Scientist: The target is an archaeal RelE/StbE family toxin: MMNWEISVTEEFSKQFKKHRKDGEFVKALDRKIERLKENPHSVGDRLSGNLHGYKSTRITGKLRLIFKIVLDKNEVQLTAIDHRKFDYDRFNFT

The starting binder is a nanobody: QVQLVESGGGSAQPGGSLRLSCAVSGSVGLIEYMGWFRQAPGKQRELVARIISSGSSINYADSVKGRFTISRDNGWNTVYLQSNSLKPEDSAVYYCNVEVFFPGGGGENNYWGQGTQVTVSS

Where does it sit?

Colleague: Its CDR2 lies along the target strand around Val8, while CDR3 covers a hydrophobic patch on the helices, including Phe12 and Phe16. Numbering is sequential along each chain. All structures and binding effects here are predictions, with no binder made or assayed.

Scientist: The first trial pairs Ser54Gln with Phe101His. Binder Ser54 hydrogen-bonds to the target's Val8 backbone, and Phe101 rests on target Val8, Phe12, Ser13 and Phe16. What happens?

Colleague: The predicted effect is strongly negative. No reliable pose emerges, and the two effects cannot be separated.

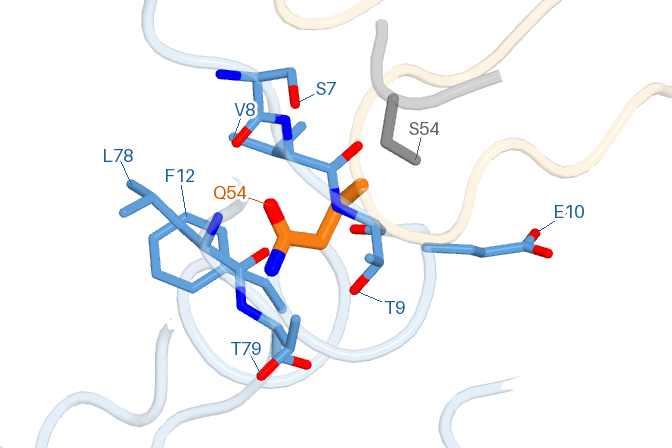
Ser54Gln overlaid on the earlier pose near target Val8 and Thr9, with the old side chain gray, the new orange and target residues blue. Here and below, any dashes link polar atoms that lie close in one sampled model; the text counts only contacts that most of the models share.

Scientist: What about Ser54Val with Leu30Ala, in CDR1, where the leucine touches target Ile6?

Colleague: The pair is expected to hurt badly, leaving the binder's placement uncertain. Losing either the serine hydroxyl or the leucine's bulk could matter.

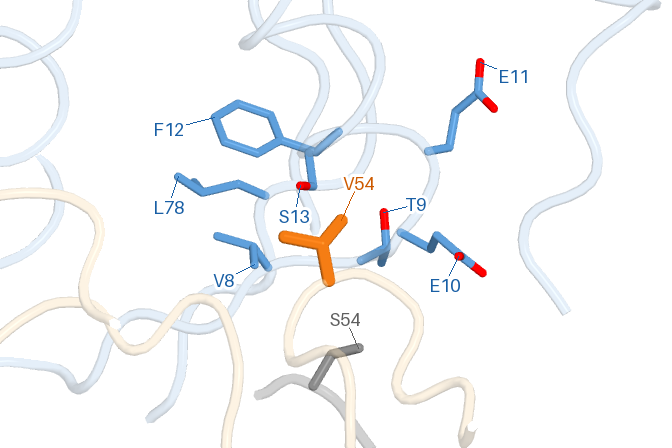
Ser54Val overlaid on the earlier pose near target Val8 and Thr9.

Scientist: And Ile52Tyr, Ser53Tyr and Ser54Val together? Ile52 lies against target Val8, Thr9 and Glu10; Ser53 touches target Ser7 and hydrogen-bonds to the Val8 backbone.

Colleague: That design is far inferior by the score, with no dependable pose. Two added rings may crowd the strand.

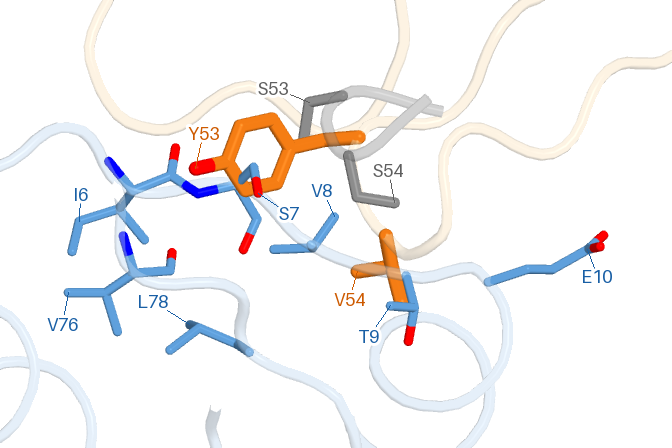
Ser54Val and Ser53Tyr overlaid on the earlier pose beside target Ser7 and Val8.

Scientist: Pro103Leu changes a CDR3 residue with no lasting target contact. How does it fare?

Colleague: The modelled interface improves, making this the running best. Leu103 reaches target Phe16, although binder Phe102 gives up its packing against Phe16, Val26 and Ile33. Leucine's longer nonpolar side chain probably suits this patch, and removing proline may also free the loop.

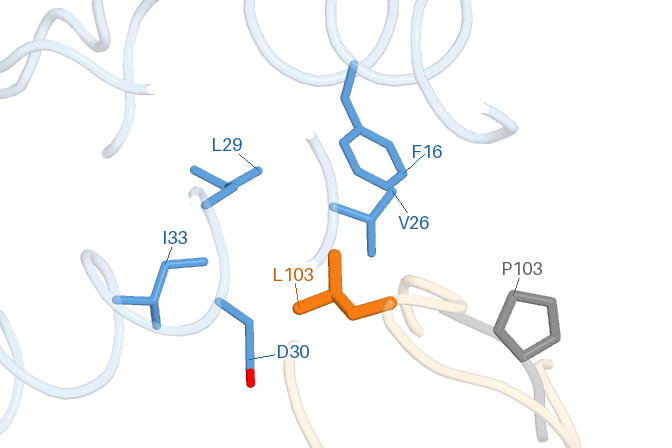
Pro103Leu near target Phe16 and Val26, with the old binder overlaid on the new pose.

Scientist: From there, what do Ile52Val, Ser56Gly and Leu103Ser do? Ile52 spans target Val8 to Glu10, Ser56 grazes target Thr9 and Thr94, and Leu103 has that Phe16 contact.

Colleague: They are expected to hurt, so they are dropped. Val52 no longer reaches target Glu10, and binder Ser57 loses its hydrogen bond there. Gly56 and Ser103 make no sustained contact. Binder Phe102 returns to Phe16 and Val26, apparently without making up for the losses.

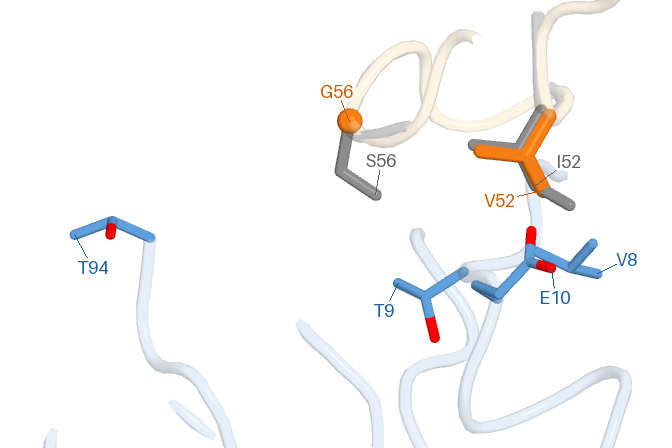
Ile52Val and Ser56Gly beside target Val8, Thr9, Glu10 and Thr94.

Scientist: Suppose Ser53Thr, at the strand, accompanies Phe101Tyr, at the aromatic patch?

Colleague: The modelled interface deteriorates sharply, and no pose is trustworthy. The additions are only a methyl and a hydroxyl, suggesting that at least one site has little tolerance.

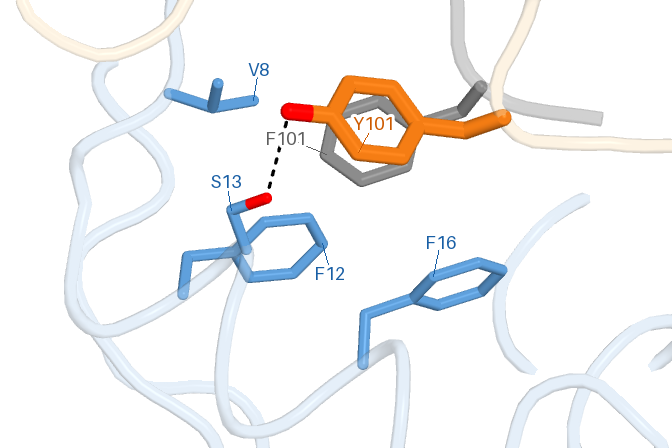
Phe101Tyr among target Val8, Phe12, Ser13 and Phe16.

Scientist: What of Leu30Ile and Ser53Asp, at positions that began against target Ile6 and Ser7?

Colleague: The predicted effect is very negative, with the binder's position unresolved. Aspartate may be a poor partner for the strand's backbone, but the altered branching at position 30 could contribute.

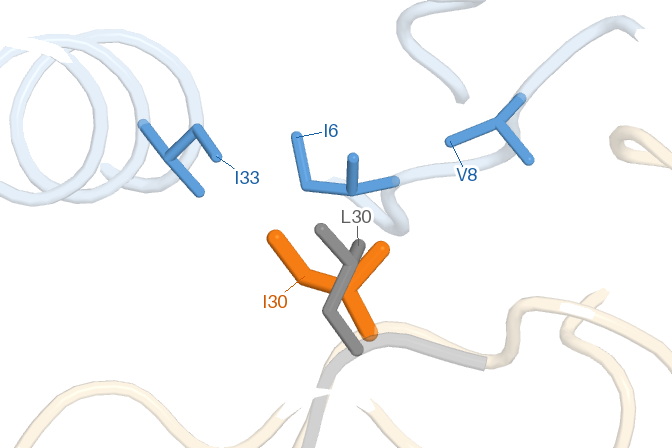
Leu30Ile overlaid on the earlier pose near target Ile6, Val8 and Ile33.

Scientist: Next come Ile52Val, Ser54Asp and Leu103Phe, involving both the strand and target Phe16. Ser54 now touches target Thr9 and Gln77 while still bonding to Val8. The result?

Colleague: It is far inferior to the running best by the score. Without a credible pose, contacts cannot explain why.

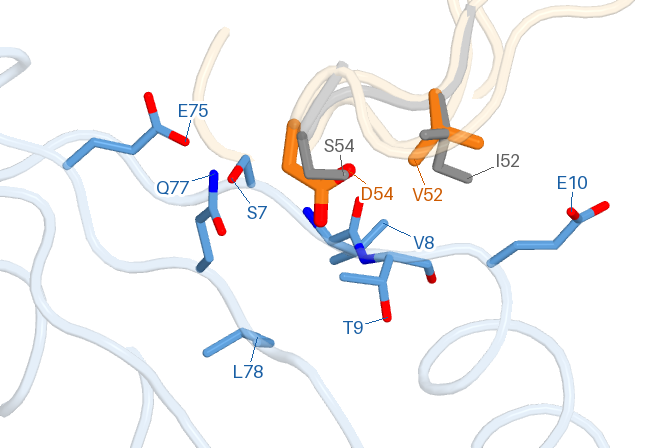
Ser54Asp and Ile52Val overlaid on the earlier pose near target Val8, Thr9 and Gln77.

Scientist: And Ser54Asp with Leu103His, changing those same contacts but retaining Ile52?

Colleague: This too is expected to hurt greatly and gives no settled pose. The shared aspartate is a suspect, since its charged side chain cannot donate a hydrogen bond as serine does, but both trials also replace Leu103.

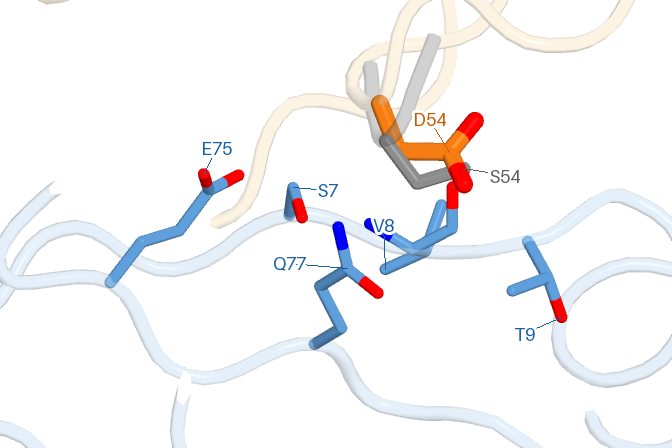
Ser54Asp near target Val8, Thr9, Glu75 and Gln77.

Scientist: What does Ser54Trp alone do at the Val8 contact?

Colleague: The modelled interface deteriorates severely, leaving no convincing placement. Here the effect belongs to position 54: the indole removes the hydroxyl and probably cannot fit so near the strand.

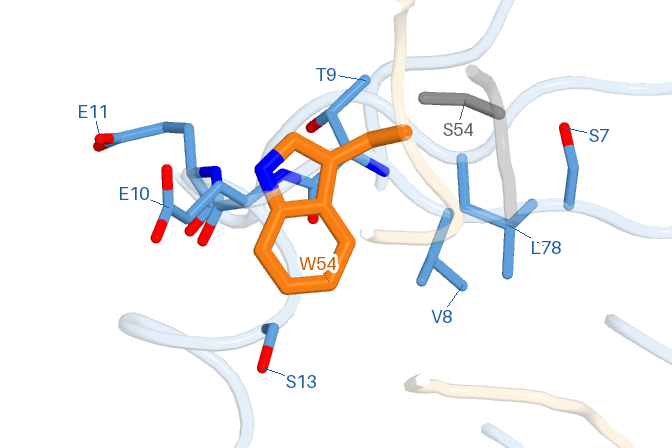
Ser54Trp overlaid on the earlier pose near target Val8, Thr9 and Glu10.

Scientist: And Ser54Tyr, replacing that same serine?

Colleague: Its predicted effect is also strongly negative. The binder shifts, with Tyr54 lying against target Val8, Thr9, Glu10 and Ser13. The hydrogen bonds from position 54 disappear, as does binder Ile52's packing. The ring's new contacts seem a poor substitute for close backbone pairing.

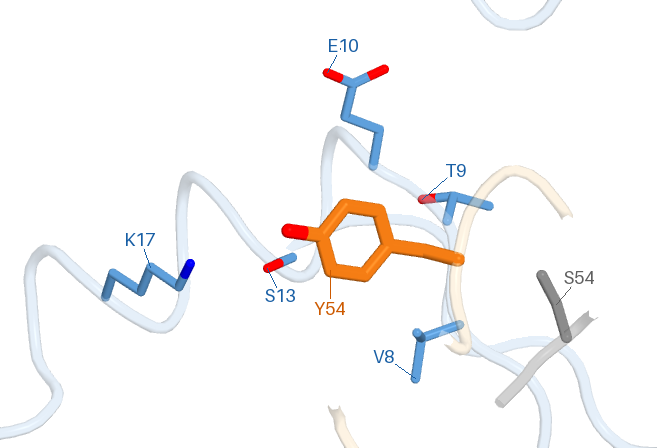
Ser54Tyr near target Val8, Glu10 and Ser13, with the old binder overlaid on the new pose.

Scientist: Next door, Ser53 touches target Ser7 and bonds to the Val8 backbone. How does Ser53Phe do?

Colleague: By the score it is much inferior, and its pose is uncertain. As with the earlier variants here, a need for serine's small size and hydroxyl would explain it. The running best still carries only Pro103Leu.

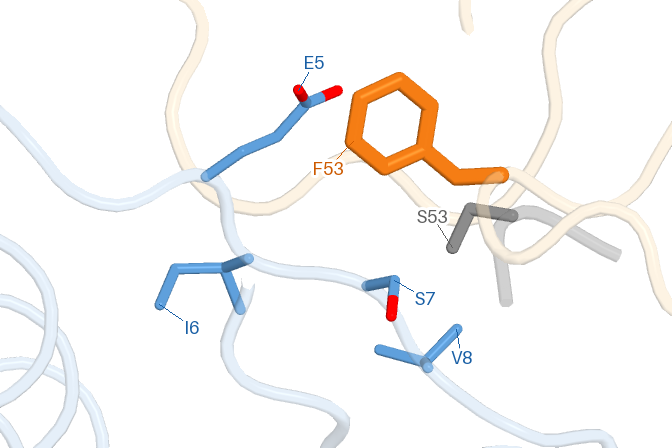
Ser53Phe beside target Glu5, Ile6, Ser7 and Val8.

Scientist: Consider Glu32Ala with Gly104Arg. In CDR1, Glu32 hydrogen-bonds to target Ser13 and forms a salt bridge with Lys17; in CDR3, Gly104 just brushes target Val26.

Colleague: The pair is expected to help and joins the running best. Ala32 only grazes target Val8, but Arg104 lies against target Asp30 and forms a salt bridge with it. Binder Leu30 gains target Phe12 and Leu78, and binder Tyr33 gains Glu10, while Phe101 leaves Val8. The benefit could come from the new charge pair, from closer CDR1 packing around the smaller alanine, or both.

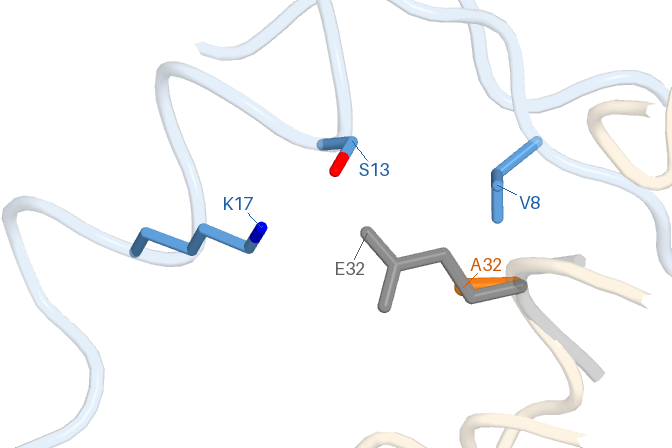
Glu32Ala near target Val8, Ser13 and Lys17.

Scientist: What about Val28Pro, Phe102Pro and Gly107Asp? Phe102 now only skims target Val26, and the other two have no stable contact.

Colleague: The predicted effect is positive, and all three are carried forward. Pro102 lightly touches target Phe16 and Val26, while Pro28 and Asp107 remain unengaged. Binder Leu30 gains target Ile33 as Leu103 loses it, and binder Glu99 loses a salt bridge to Lys17. These contacts don't clearly explain the gain; the prolines may steady their loops.

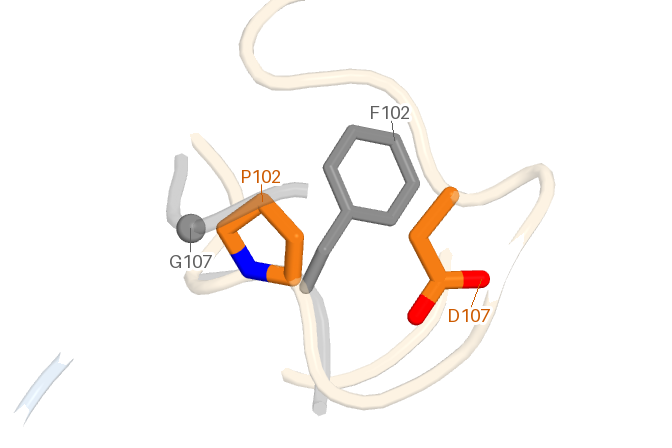
Phe102Pro and Gly107Asp, with no target residue near enough to draw.

Scientist: Now take Leu30Ala, Ser56Gly and Leu103Ser. Leu30 contacts target Ile6, Val8, Phe12, Ile33 and Leu78; Ser56 brushes target Thr9; Leu103 meets target Phe16, Val26 and Asp30.

Colleague: The modelled interface deteriorates greatly. In a shifted pose, Ala30 keeps only Ile6, Ser103 scarcely reaches Asp30, and Gly56 has no regular partner. Stripping both leucines from the hydrophobic surface is the likely cause.

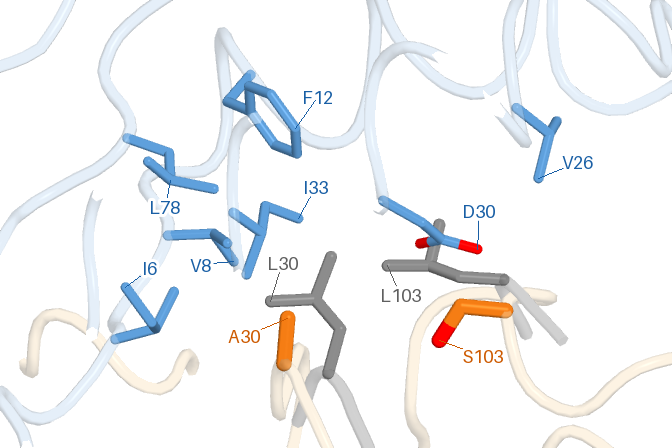
Leu30Ala and Leu103Ser near target Ile6, Phe12, Val26 and Asp30.

Scientist: How about Ile31Phe, Tyr33Ala and Phe101Ser? Ile31 grazes target Val8, Tyr33 hydrogen-bonds to target Glu10 and Ser13, and Phe101 covers target Phe12, Ser13, Phe16 and Lys17.

Colleague: They are expected to hurt severely, and no clear pose results. Removing two engaged rings plausibly costs both packing and hydrogen bonds, though Phe31 might also interfere.

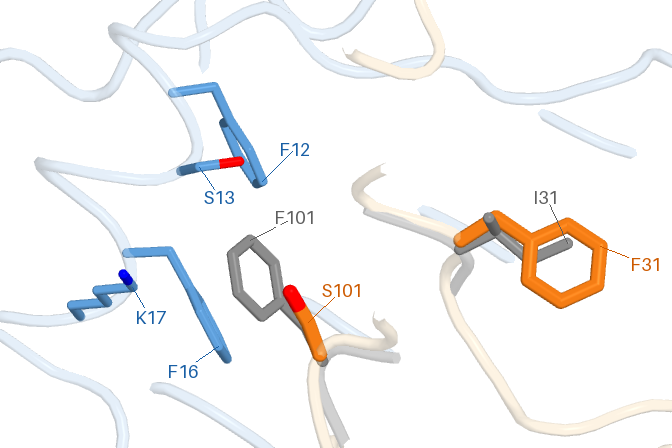
Phe101Ser and Ile31Phe near target Phe12, Ser13, Phe16 and Lys17.

Scientist: And Ser53Leu with Phe101Trp, at the Val8 hydrogen bond and that same aromatic patch?

Colleague: The design is far inferior by the score and cannot be placed reliably. Leucine lacks the hydroxyl and tryptophan may be oversized; either could be responsible.

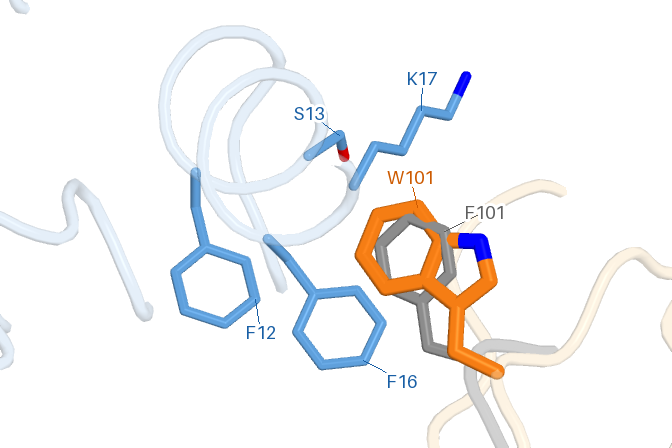
Phe101Trp beside target Phe12, Ser13, Phe16 and Lys17.

Scientist: What does Ile52Val do alone, given the isoleucine's contacts with target Val8, Thr9 and Glu10?

Colleague: The predicted effect is about neutral, so Ile52 stays. Valine keeps Val8 and Thr9, while both it and binder Ser57 lose their packing against Glu10. That packing seems dispensable, hinting that the earlier combinations containing Ile52Val suffered mainly from their other mutations.

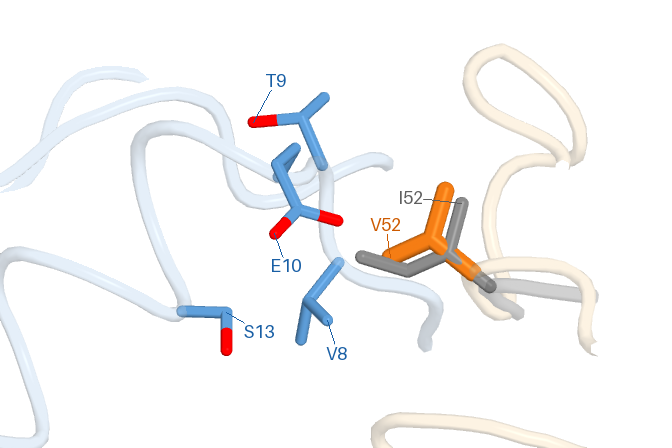
Ile52Val near target Val8, Thr9 and Glu10.

Scientist: And Met34Leu, at a CDR1 position without a persistent target contact?

Colleague: The modelled interface is essentially unchanged, and Met34 is retained. Leucine doesn't engage the target either, which probably explains the indifference.

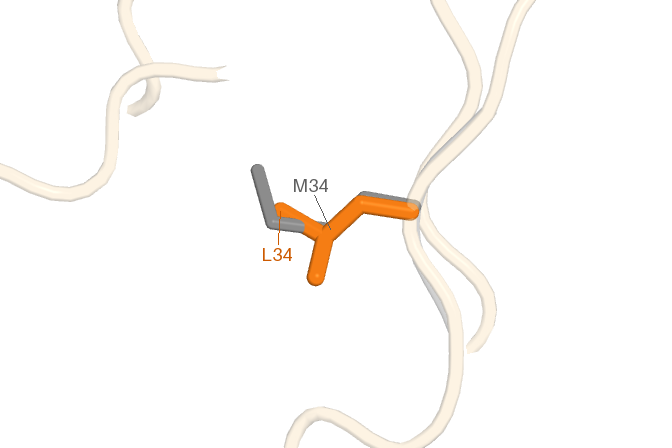
Met34Leu, with no target residue near enough to draw.

Scientist: Which design is best overall?

Colleague: The one carrying Val28Pro, Glu32Ala, Phe102Pro, Pro103Leu, Gly104Arg and Gly107Asp. It is far superior to the start by the score, with a confidently predicted interface. Its sequence is: QVQLVESGGGSAQPGGSLRLSCAVSGSPGLIAYMGWFRQAPGKQRELVARIISSGSSINYADSVKGRFTISRDNGWNTVYLQSNSLKPEDSAVYYCNVEVFPLRGGDENNYWGQGTQVTVSS

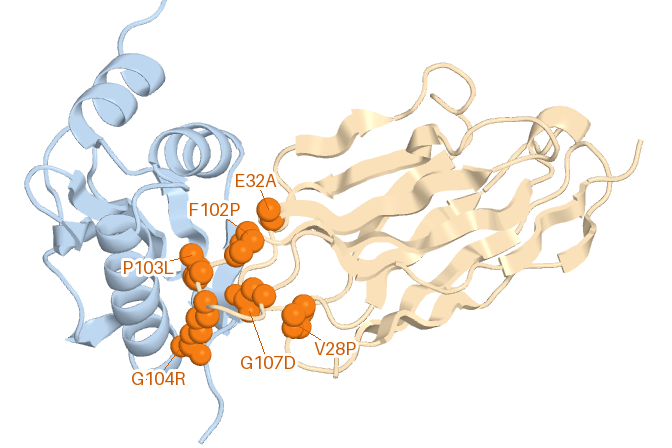
The final complex, with the target pale blue, the binder pale orange and side chains that differ from the start as orange spheres.

Scientist: So what does this target want from a binder?

Colleague: The predictions favor serines at binder positions 53 and 54, hydrogen-bonding to the target's Val8 backbone, beside isoleucine or valine at 52. They favor hydrophobic cover for the surface around target Phe12 and Phe16, supplied by Leu30, Phe101 and Leu103, although only position 103 is varied alone. Among polar contacts, the favored design has Tyr33 bonding to target Glu10 and Ser13, and Arg104 pairing with target Asp30 and Glu34. The predictions argue against bulk at 53 or 54 and, less directly, against aspartate there, shrinking the two leucines or replacing Phe101.